Designing a minibinder against a fungal But2 domain

The surface this binder covers is a patch of beta strands and neighbouring loops, where acidic side chains sit among prolines and aromatic rings. It belongs to the Ubiquitin 3 binding protein But2 C-terminal domain-containing protein from Phanerochaetaceae. The binder has 68 residues and meets it with its own strands and loops.

Target sequence: MHFTRAFSLLAIALAAPGFAFLAKRQLGPPGGLPITLLDSPGSITAPTNGTIITAGQPFTFDVAVPEFGHCHPDYTPVSVYVLAGQPTTSDLNSTYGFSNYLYYFGDYVVNNFPGPLPNMGTPPPSNLTLPDLGKSYSGQAVYLATIETIEGCPPNGFWEYAIDSIALSYIE

Starting binder: KIYYLLQVSTKIYDKDGNLLRFYTGARGYSESSDDIPEDYDEPHIEEYTDDDGYTVKREYRWIEVEVD

A model of the two together, with the target as the first chain:
Amino acid sequence: MHFTRAFSLLAIALAAPGFAFLAKRQLGPPGGLPITLLDSPGSITAPTNGTIITAGQPFTFDVAVPEFGHCHPDYTPVSVYVLAGQPTTSDLNSTYGFSNYLYYFGDYVVNNFPGPLPNMGTPPPSNLTLPDLGKSYSGQAVYLATIETIEGCPPNGFWEYAIDSIALSYIE
Amino acid sequence: KIYYLLQVSTKIYDKDGNLLRFYTGARGYSESSDDIPEDYDEPHIEEYTDDDGYTVKREYRWIEVEVD
Repeated sequence: MHFTRAFSLLAIALAAPGFAFLAKRQLGPPGGLPITLLDSPGSITAPTNGTIITAGQPFTFDVAVPEFGHCHPDYTPVSVYVLAGQPTTSDLNSTYGFSNYLYYFGDYVVNNFPGPLPNMGTPPPSNLTLPDLGKSYSGQAVYLATIETIEGCPPNGFWEYAIDSIALSYIE
Repeated sequence: KIYYLLQVSTKIYDKDGNLLRFYTGARGYSESSDDIPEDYDEPHIEEYTDDDGYTVKREYRWIEVEVD
């Protein structure tokens, strides 16, 4: 109806941010873009589901990070945990890690670049060793879990966190 | 052969200032330095504290990686 009248004050204020230099590219998640949480089954390629592991003894570990269709993830961070229960994406905290874990191995970098590239950071180890979790876990399933982290990749700036997990039979 | 990658380093601190997580990745690549924005002659830094008290620091850099 009416209202073009008030625009003269607001339009100049909107144009007044002579911040043409503020047109630089957004690097983190733009305000309002959703963060995508998803399952990535099959990322843990070793050990297999149901593997018996013993505290203090190394077990084989291998993780693959598939290419996502949104971007070319070149060096993908992978966080590795052991949990008391099978995780879902609702278990991720506000920084997209797990808060209630039995053990945290750390963060590793998987090289997904087409062609041989030098490592960036620590690659995933070929084996893991879990410390003694205590008697209450002996004879129970625990869950080896990974979080694949993609934080704002061109062109669309998608932020994606993908979870995989396998059950392990834990022996103290 | 030289590739240009956007490196992203992320540090996460708890409310007491302890470093909880630190990881570095790289996303996207170009085979031409012309794709690097002019304002990237220095790293870009992002820092915020979320409602749960976590502090997140991110550093964004374009890097060269040579592959033989």

All structures and binding effects described here are computed, and none has been measured. Each candidate makes changes to the binder and is compared with the running best, initially the starting design.

1. What happens on changing tyrosine 23 to arginine and proline 37 to tryptophan? Tyr23, on the binder's second strand, lies against the target's Pro77, Asp107, Thr149 and Glu151, and hydrogen bonds to Glu151. Pro37, in a loop, touches the target's Arg25. Result: predicted affinity is far lower. Arg23 forms a salt bridge with Glu151 and Trp37 meets the target's Leu27, but the binder shifts position. Pairing charges may be a poor substitute for a flat ring here.

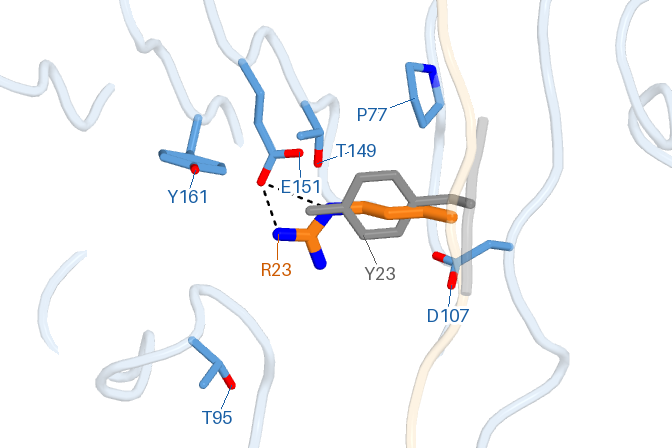
Tyrosine 23 to arginine near the target's Pro77, Asp107 and Glu151, with the old side chain gray, the new one orange and target residues blue. Each close-up shows one of several predicted models, with close polar atoms joined by dashes; the text counts only contacts that most of the models share.

2. How does the binder fare with glutamine 7 to proline and tyrosine 23 to alanine? Gln7, on the first strand, touches the target's Met120, while Tyr23 covers the patch around Pro77. Result: this is a much poorer predicted binder, with no reliable placement on the target. Alanine removes the ring and proline can disrupt a strand, so either could be responsible.

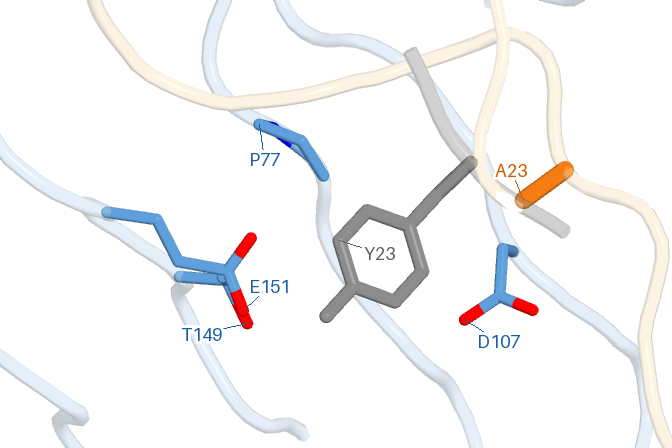
Tyrosine 23 to alanine, overlaid on the earlier pose, with the target's Pro77, Asp107, Thr149 and Glu151.

3. What about arginine 21 to tyrosine with aspartate 39 to alanine? Arg21, on the second strand, forms a salt bridge with the target's Asp107 and hydrogen bonds to Ser79 and the backbone of Thr95 and Tyr96. Asp39, in a loop, makes no lasting target contact. Result: the pair is predicted to diminish binding sharply, and the pose becomes uncertain. The lost arginine network is the likelier cause.

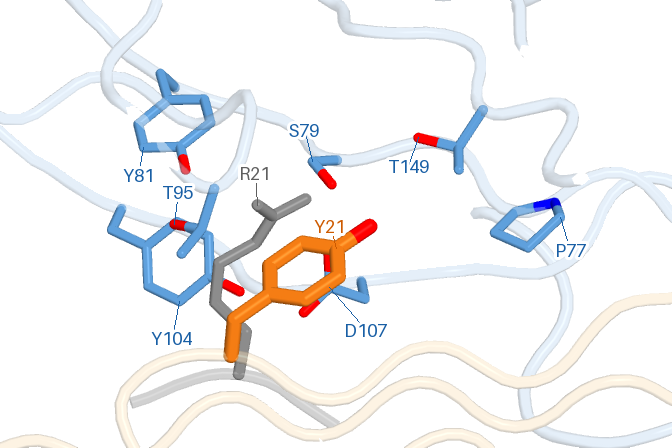
Arginine 21 to tyrosine, overlaid on the earlier pose, near the target's Ser79, Thr95 and Asp107.

4. What follows from arginine 21 to tyrosine plus tyrosine 23 to proline? Both original side chains contact the target's Asp107. Result: predicted affinity is much lower, and no dependable arrangement emerges. The candidate gives up a charge and removes the ring at position 23, and proline probably distorts the strand too.

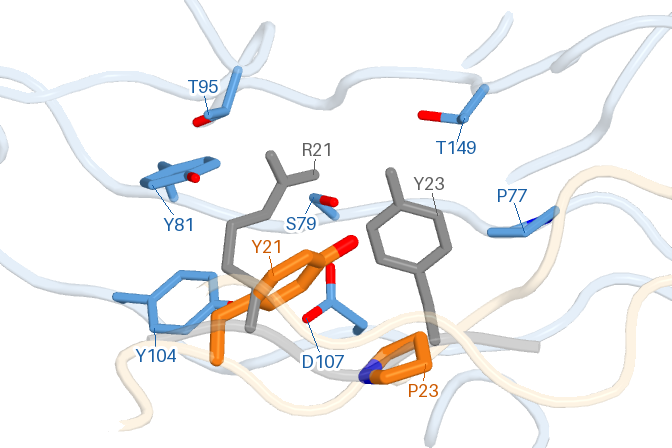
Arginine 21 to tyrosine and tyrosine 23 to proline, overlaid on the earlier pose, near the target's Pro77, Ser79 and Asp107.

5. Where do tyrosine 3 to glutamine and arginine 21 to isoleucine lead? Tyr3, on the first strand, rests against the target's Phe113, and Arg21 pairs with its Asp107. Result: the candidate is a far poorer predicted binder, its position unresolved. Isoleucine offers no side-chain hydrogen bonds, and glutamine sacrifices an aromatic contact. Both may matter.

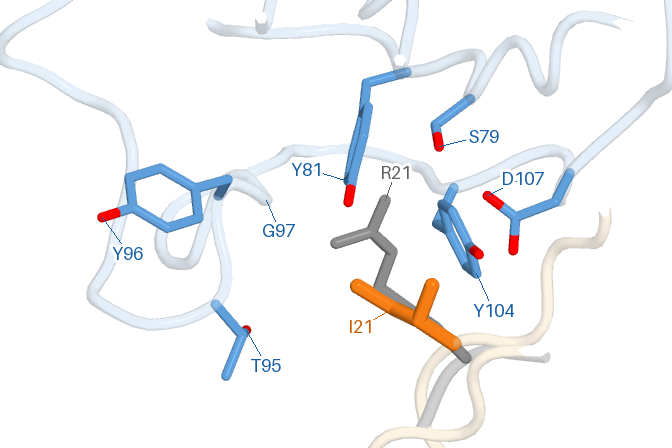
Arginine 21 to isoleucine, overlaid on the earlier pose, near the target's Ser79, Tyr96 and Asp107.

6. What comes of tyrosine 23 to aspartate, arginine 27 to phenylalanine and tyrosine 40 to lysine? Tyr23 bonds to the target's Glu151. Arg27, ending the second strand, bonds to the Glu151 backbone and touches Gly152, while the loop residue Tyr40 meets the target's Leu27. Result: predicted affinity drops steeply, with no trustworthy pose. Asp23 may be repelled by Asp107 and Glu151, though the three changes cannot be separated.

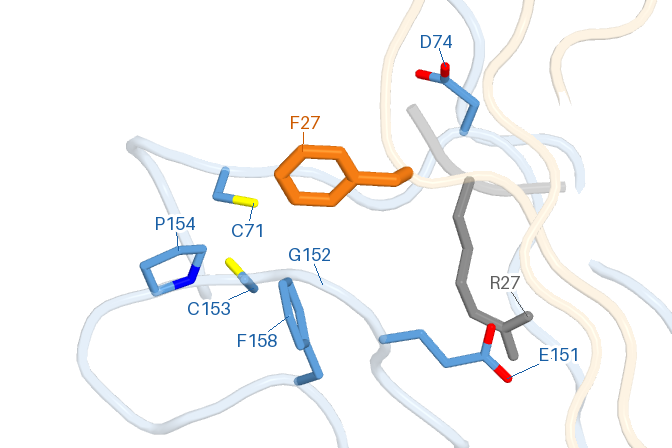
Arginine 27 to phenylalanine near the target's Asp74, Glu151, Gly152 and Cys153.

7. How do valine 8 to asparagine and aspartate 52 to glutamine perform? Val8, on the first strand, only grazes the target's Glu151. Asp52, in a loop, hydrogen bonds to the target's Ser94. Result: they are predicted to diminish binding greatly. Asn8 bonds to Glu151, but the binder's Thr10 and Tyr23 stop doing so, and Gln52 scarcely reaches Ser94. The new bond seems to displace existing ones.

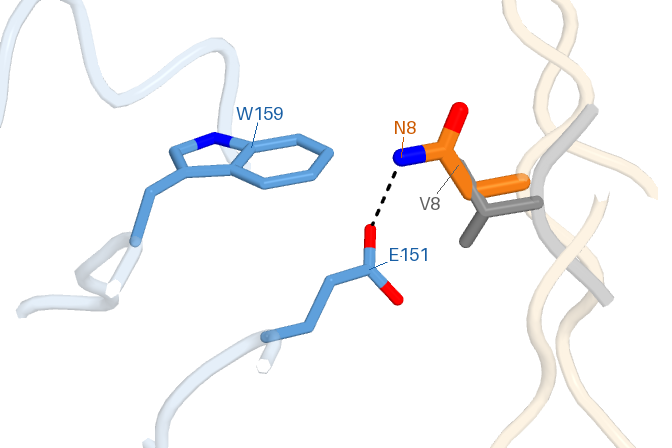
Valine 8 to asparagine beside the target's Glu151 and Trp159.

8. What is the effect of arginine 21 to tyrosine with isoleucine 63 to valine? Arg21 holds the polar network around the target's Asp107, whereas Ile63, on the fourth strand, merely brushes its Met120. Result: this is a much poorer predicted binder that cannot be placed with confidence. The second change is mild, which again casts suspicion on losing arginine.

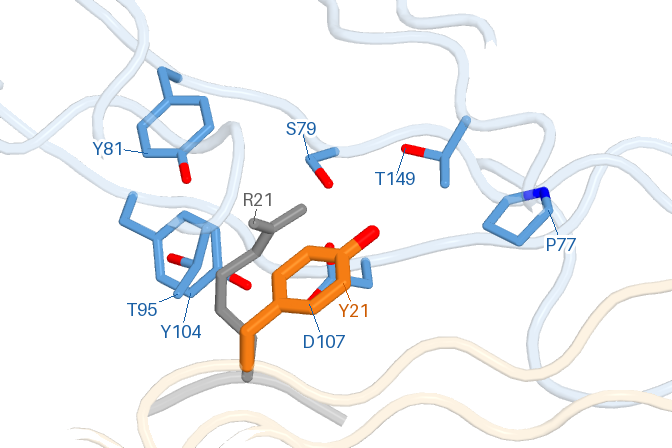
Arginine 21 to tyrosine, overlaid on the earlier pose, near the target's Ser79, Tyr104 and Asp107.

9. What happens with arginine 21 to lysine and tyrosine 60 to aspartate? Arg21 supplies a positive charge to the target's Asp107, and Tyr60, on the fourth strand, lies against its Leu27 and Gly28. Result: predicted affinity is far lower and the pose is in doubt. Lysine keeps the charge but lacks arginine's broad fan of hydrogen bond donors. Losing Tyr60 may contribute as well.

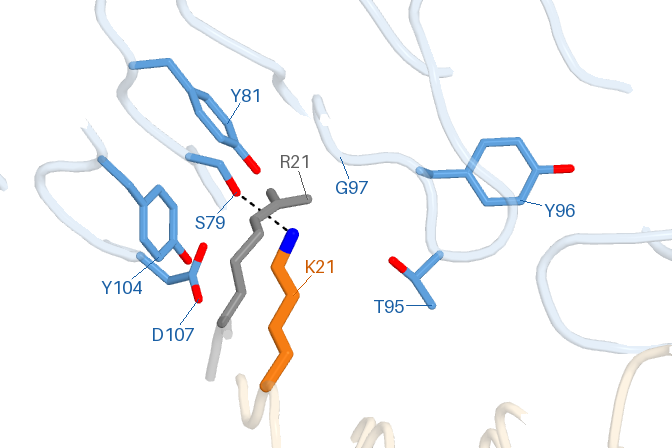
Arginine 21 to lysine near the target's Ser79, Thr95, Tyr96 and Asp107.

10. What about phenylalanine 22 to alanine, threonine 24 to glutamine and arginine 27 to glutamine? Along this strand, Phe22 skims the target's Asp107, Thr24 touches Met120, and Arg27 contacts Glu151 and Gly152. Result: the changes are predicted to boost binding, and this becomes the running best. Ala22 and Gln24 keep similar contacts, while Gln27 settles against the target's Ile150 and Cys153. The binder's Leu6 and Trp62 gain the target's Pro154, and Arg21 gains Tyr104 but loses its bonds to Ser79, Thr95 and Tyr96. A shorter side chain at 27 may allow closer seating, although no change is tested alone.

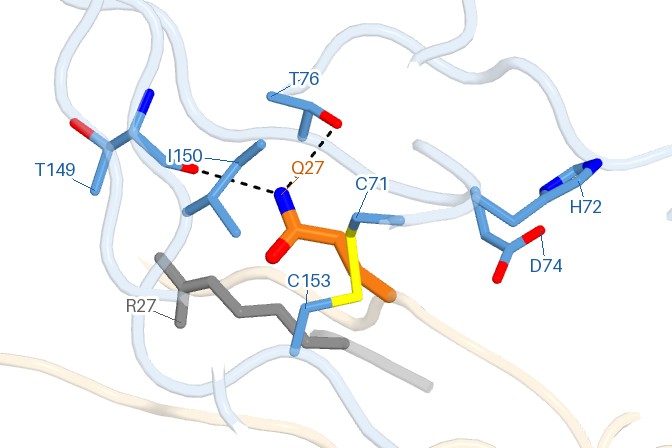
Arginine 27 to glutamine near the target's Cys71, Thr76, Ile150 and Cys153.

11. Where do glutamine 24 to threonine and glutamine 27 to histidine take this design? Gln24 touches the target's Met120, and Gln27 its Ile150 and Cys153. Result: the candidate is a better predicted binder and takes over as the running best, carrying Ala22 forward. The restored Thr24 still meets Met120. His27 keeps glutamine's contacts, adds the target's Cys71, Pro73 and Thr76, and hydrogen bonds to Thr76 and the Tyr75 backbone. The binder's Val8 now rests on Glu151, and Arg21 regains Ser79. A compact polar ring plausibly suits this pocket by both filling it and bonding within it.

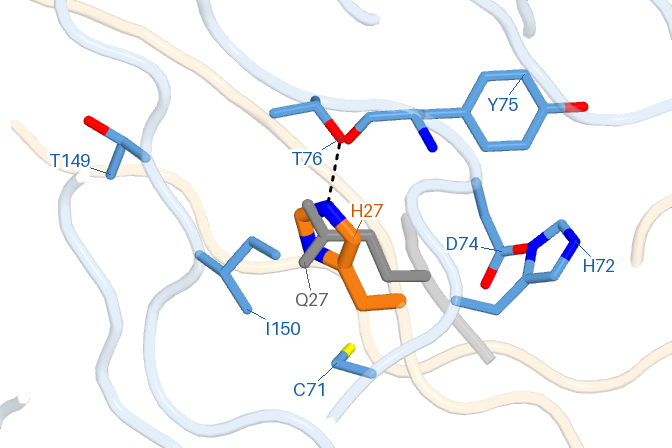
Glutamine 27 to histidine near the target's Cys71, Tyr75, Thr76 and Ile150.

12. How does the design respond to tyrosine 23 to histidine and aspartate 52 to glutamate? Tyr23 spans the target's Pro77, Asp107, Thr149 and Glu151, and Asp52 bonds to its Ser94. Result: predicted affinity is much lower. His23 bonds to the target's Glu151 and Tyr161 but leaves Asp107, and Glu52 hardly meets Ser94. The binder moves, costing His27 its bond to Thr76. Side-chain length may matter at both positions.

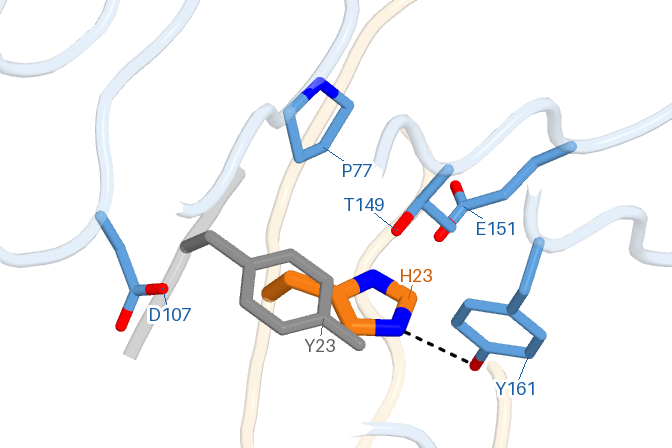
Tyrosine 23 to histidine near the target's Pro77, Glu151 and Tyr161.

13. What do glycine 28 to lysine and tyrosine 29 to tryptophan do? In this binder loop, the Gly28 backbone bonds to the target's Asp74, and Tyr29 lies against its Phe113. Result: predicted affinity is about the same, and the running best stands. Lys28 keeps the backbone bond and reaches Phe113, while Trp29 turns toward the target's Cys153, Pro154, Pro155 and Gly157. The binder's Leu5, Leu6 and Val8 lose contacts, so gains and losses may cancel.

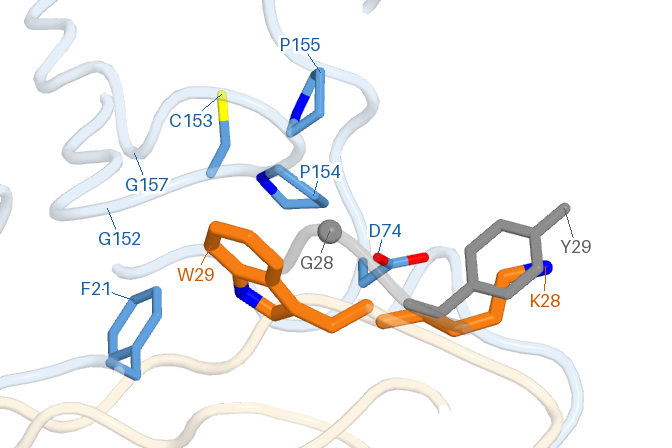
Glycine 28 to lysine and tyrosine 29 to tryptophan near the target's Asp74, Cys153, Pro154 and Pro155.

14. What follows from arginine 21 to lysine, alanine 26 to leucine and tyrosine 40 to histidine? Arg21 has its full polar network plus the target's Tyr104. Ala26 pairs backbone to backbone with the target's Tyr75 and touches Met120, while Tyr40 now has no persistent contact. Result: the set is predicted to diminish binding severely, leaving no credible pose. Lysine may again fall short, and leucine could crowd the backbone pairing.

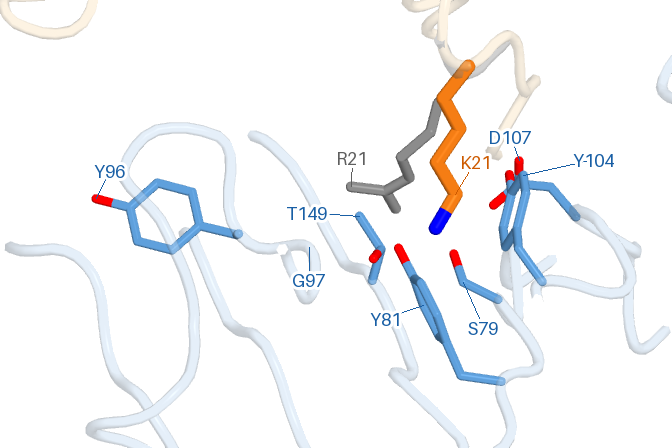
Arginine 21 to lysine, overlaid on the earlier pose, near the target's Ser79, Tyr104 and Asp107.

15. What about leucine 6 to isoleucine, isoleucine 12 to phenylalanine and tyrosine 23 to isoleucine? On the first strand, Leu6 touches the target's Pro154 and Ile12 its Thr95, while Tyr23 reaches from Pro77 to Glu151. Result: this is a far poorer predicted binder, and it sits differently. Phe12 adds the target's Tyr96, but Ile6 nearly loses Pro154 and Ile23 keeps only Pro77. The missing tyrosine ring and hydroxyl are a likely cause.

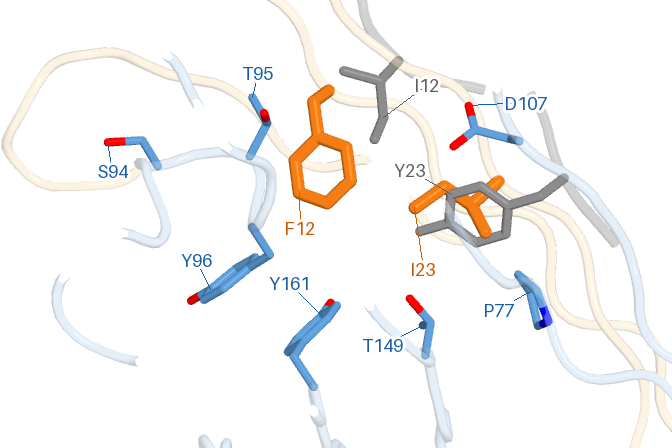
Tyrosine 23 to isoleucine and isoleucine 12 to phenylalanine near the target's Pro77, Thr95 and Tyr96.

16. How do threonine 24 to tyrosine and tyrosine 60 to valine fare? Thr24 touches the target's Met120, and Tyr60 now only brushes its Gly28, Pro29 and Trp159. Result: predicted affinity is far lower, without a settled pose. A ring may be too bulky where threonine and glutamine fit, or Tyr60 may support the binder's fold. The contacts do not decide it.

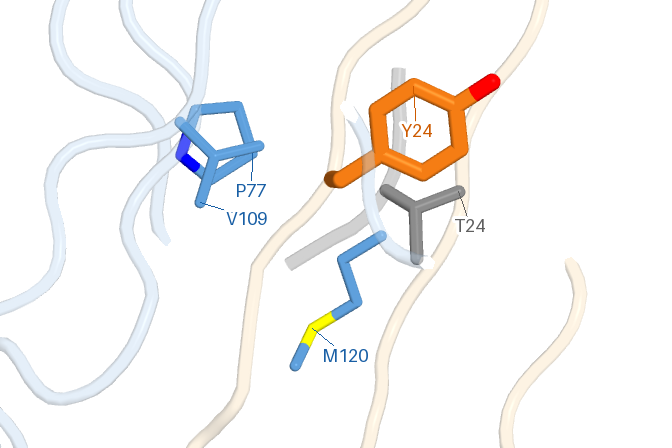
Threonine 24 to tyrosine, overlaid on the earlier pose, near the target's Pro77, Val109 and Met120.

The overall best is candidate 11, a better predicted binder than the start, with a confidently modelled interface. Its net changes are phenylalanine 22 to alanine and arginine 27 to histidine.

Final binder: KIYYLLQVSTKIYDKDGNLLRAYTGAHGYSESSDDIPEDYDEPHIEEYTDDDGYTVKREYRWIEVEVD

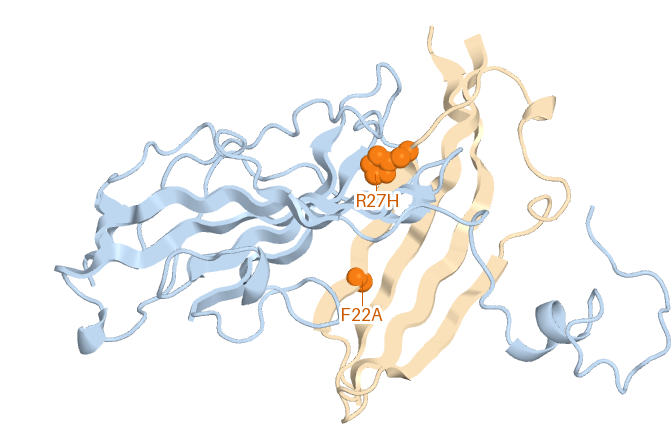
The whole final complex, with the target pale blue, the binder pale orange and side chains that differ from the start as orange spheres.

What does this target want? The predictions favor an interface carried by the binder's second strand. They favor arginine at 21 for the target's Asp107, Ser79 and nearby backbone, and tyrosine at 23 to cover Pro77 and bond to Glu151. Every candidate replacing either is a much poorer predicted binder, though each carries other changes too. At 27 they favor histidine, a polar ring between the target's Thr76 and Cys153, with threonine at 24 and alanine at 26 keeping the approach to Met120 and Tyr75 compact.

Around that core, the preferred design keeps aspartate at 52 for the target's Ser94 and nonpolar contacts with its Phe113 and Pro154, while positions 28 and 29 tolerate some variation. The predictions argue against proline within these strands, bulky rings at 24, negative charge at 23, and new hydrogen bonds to the target's Glu151 that come at the expense of existing ones.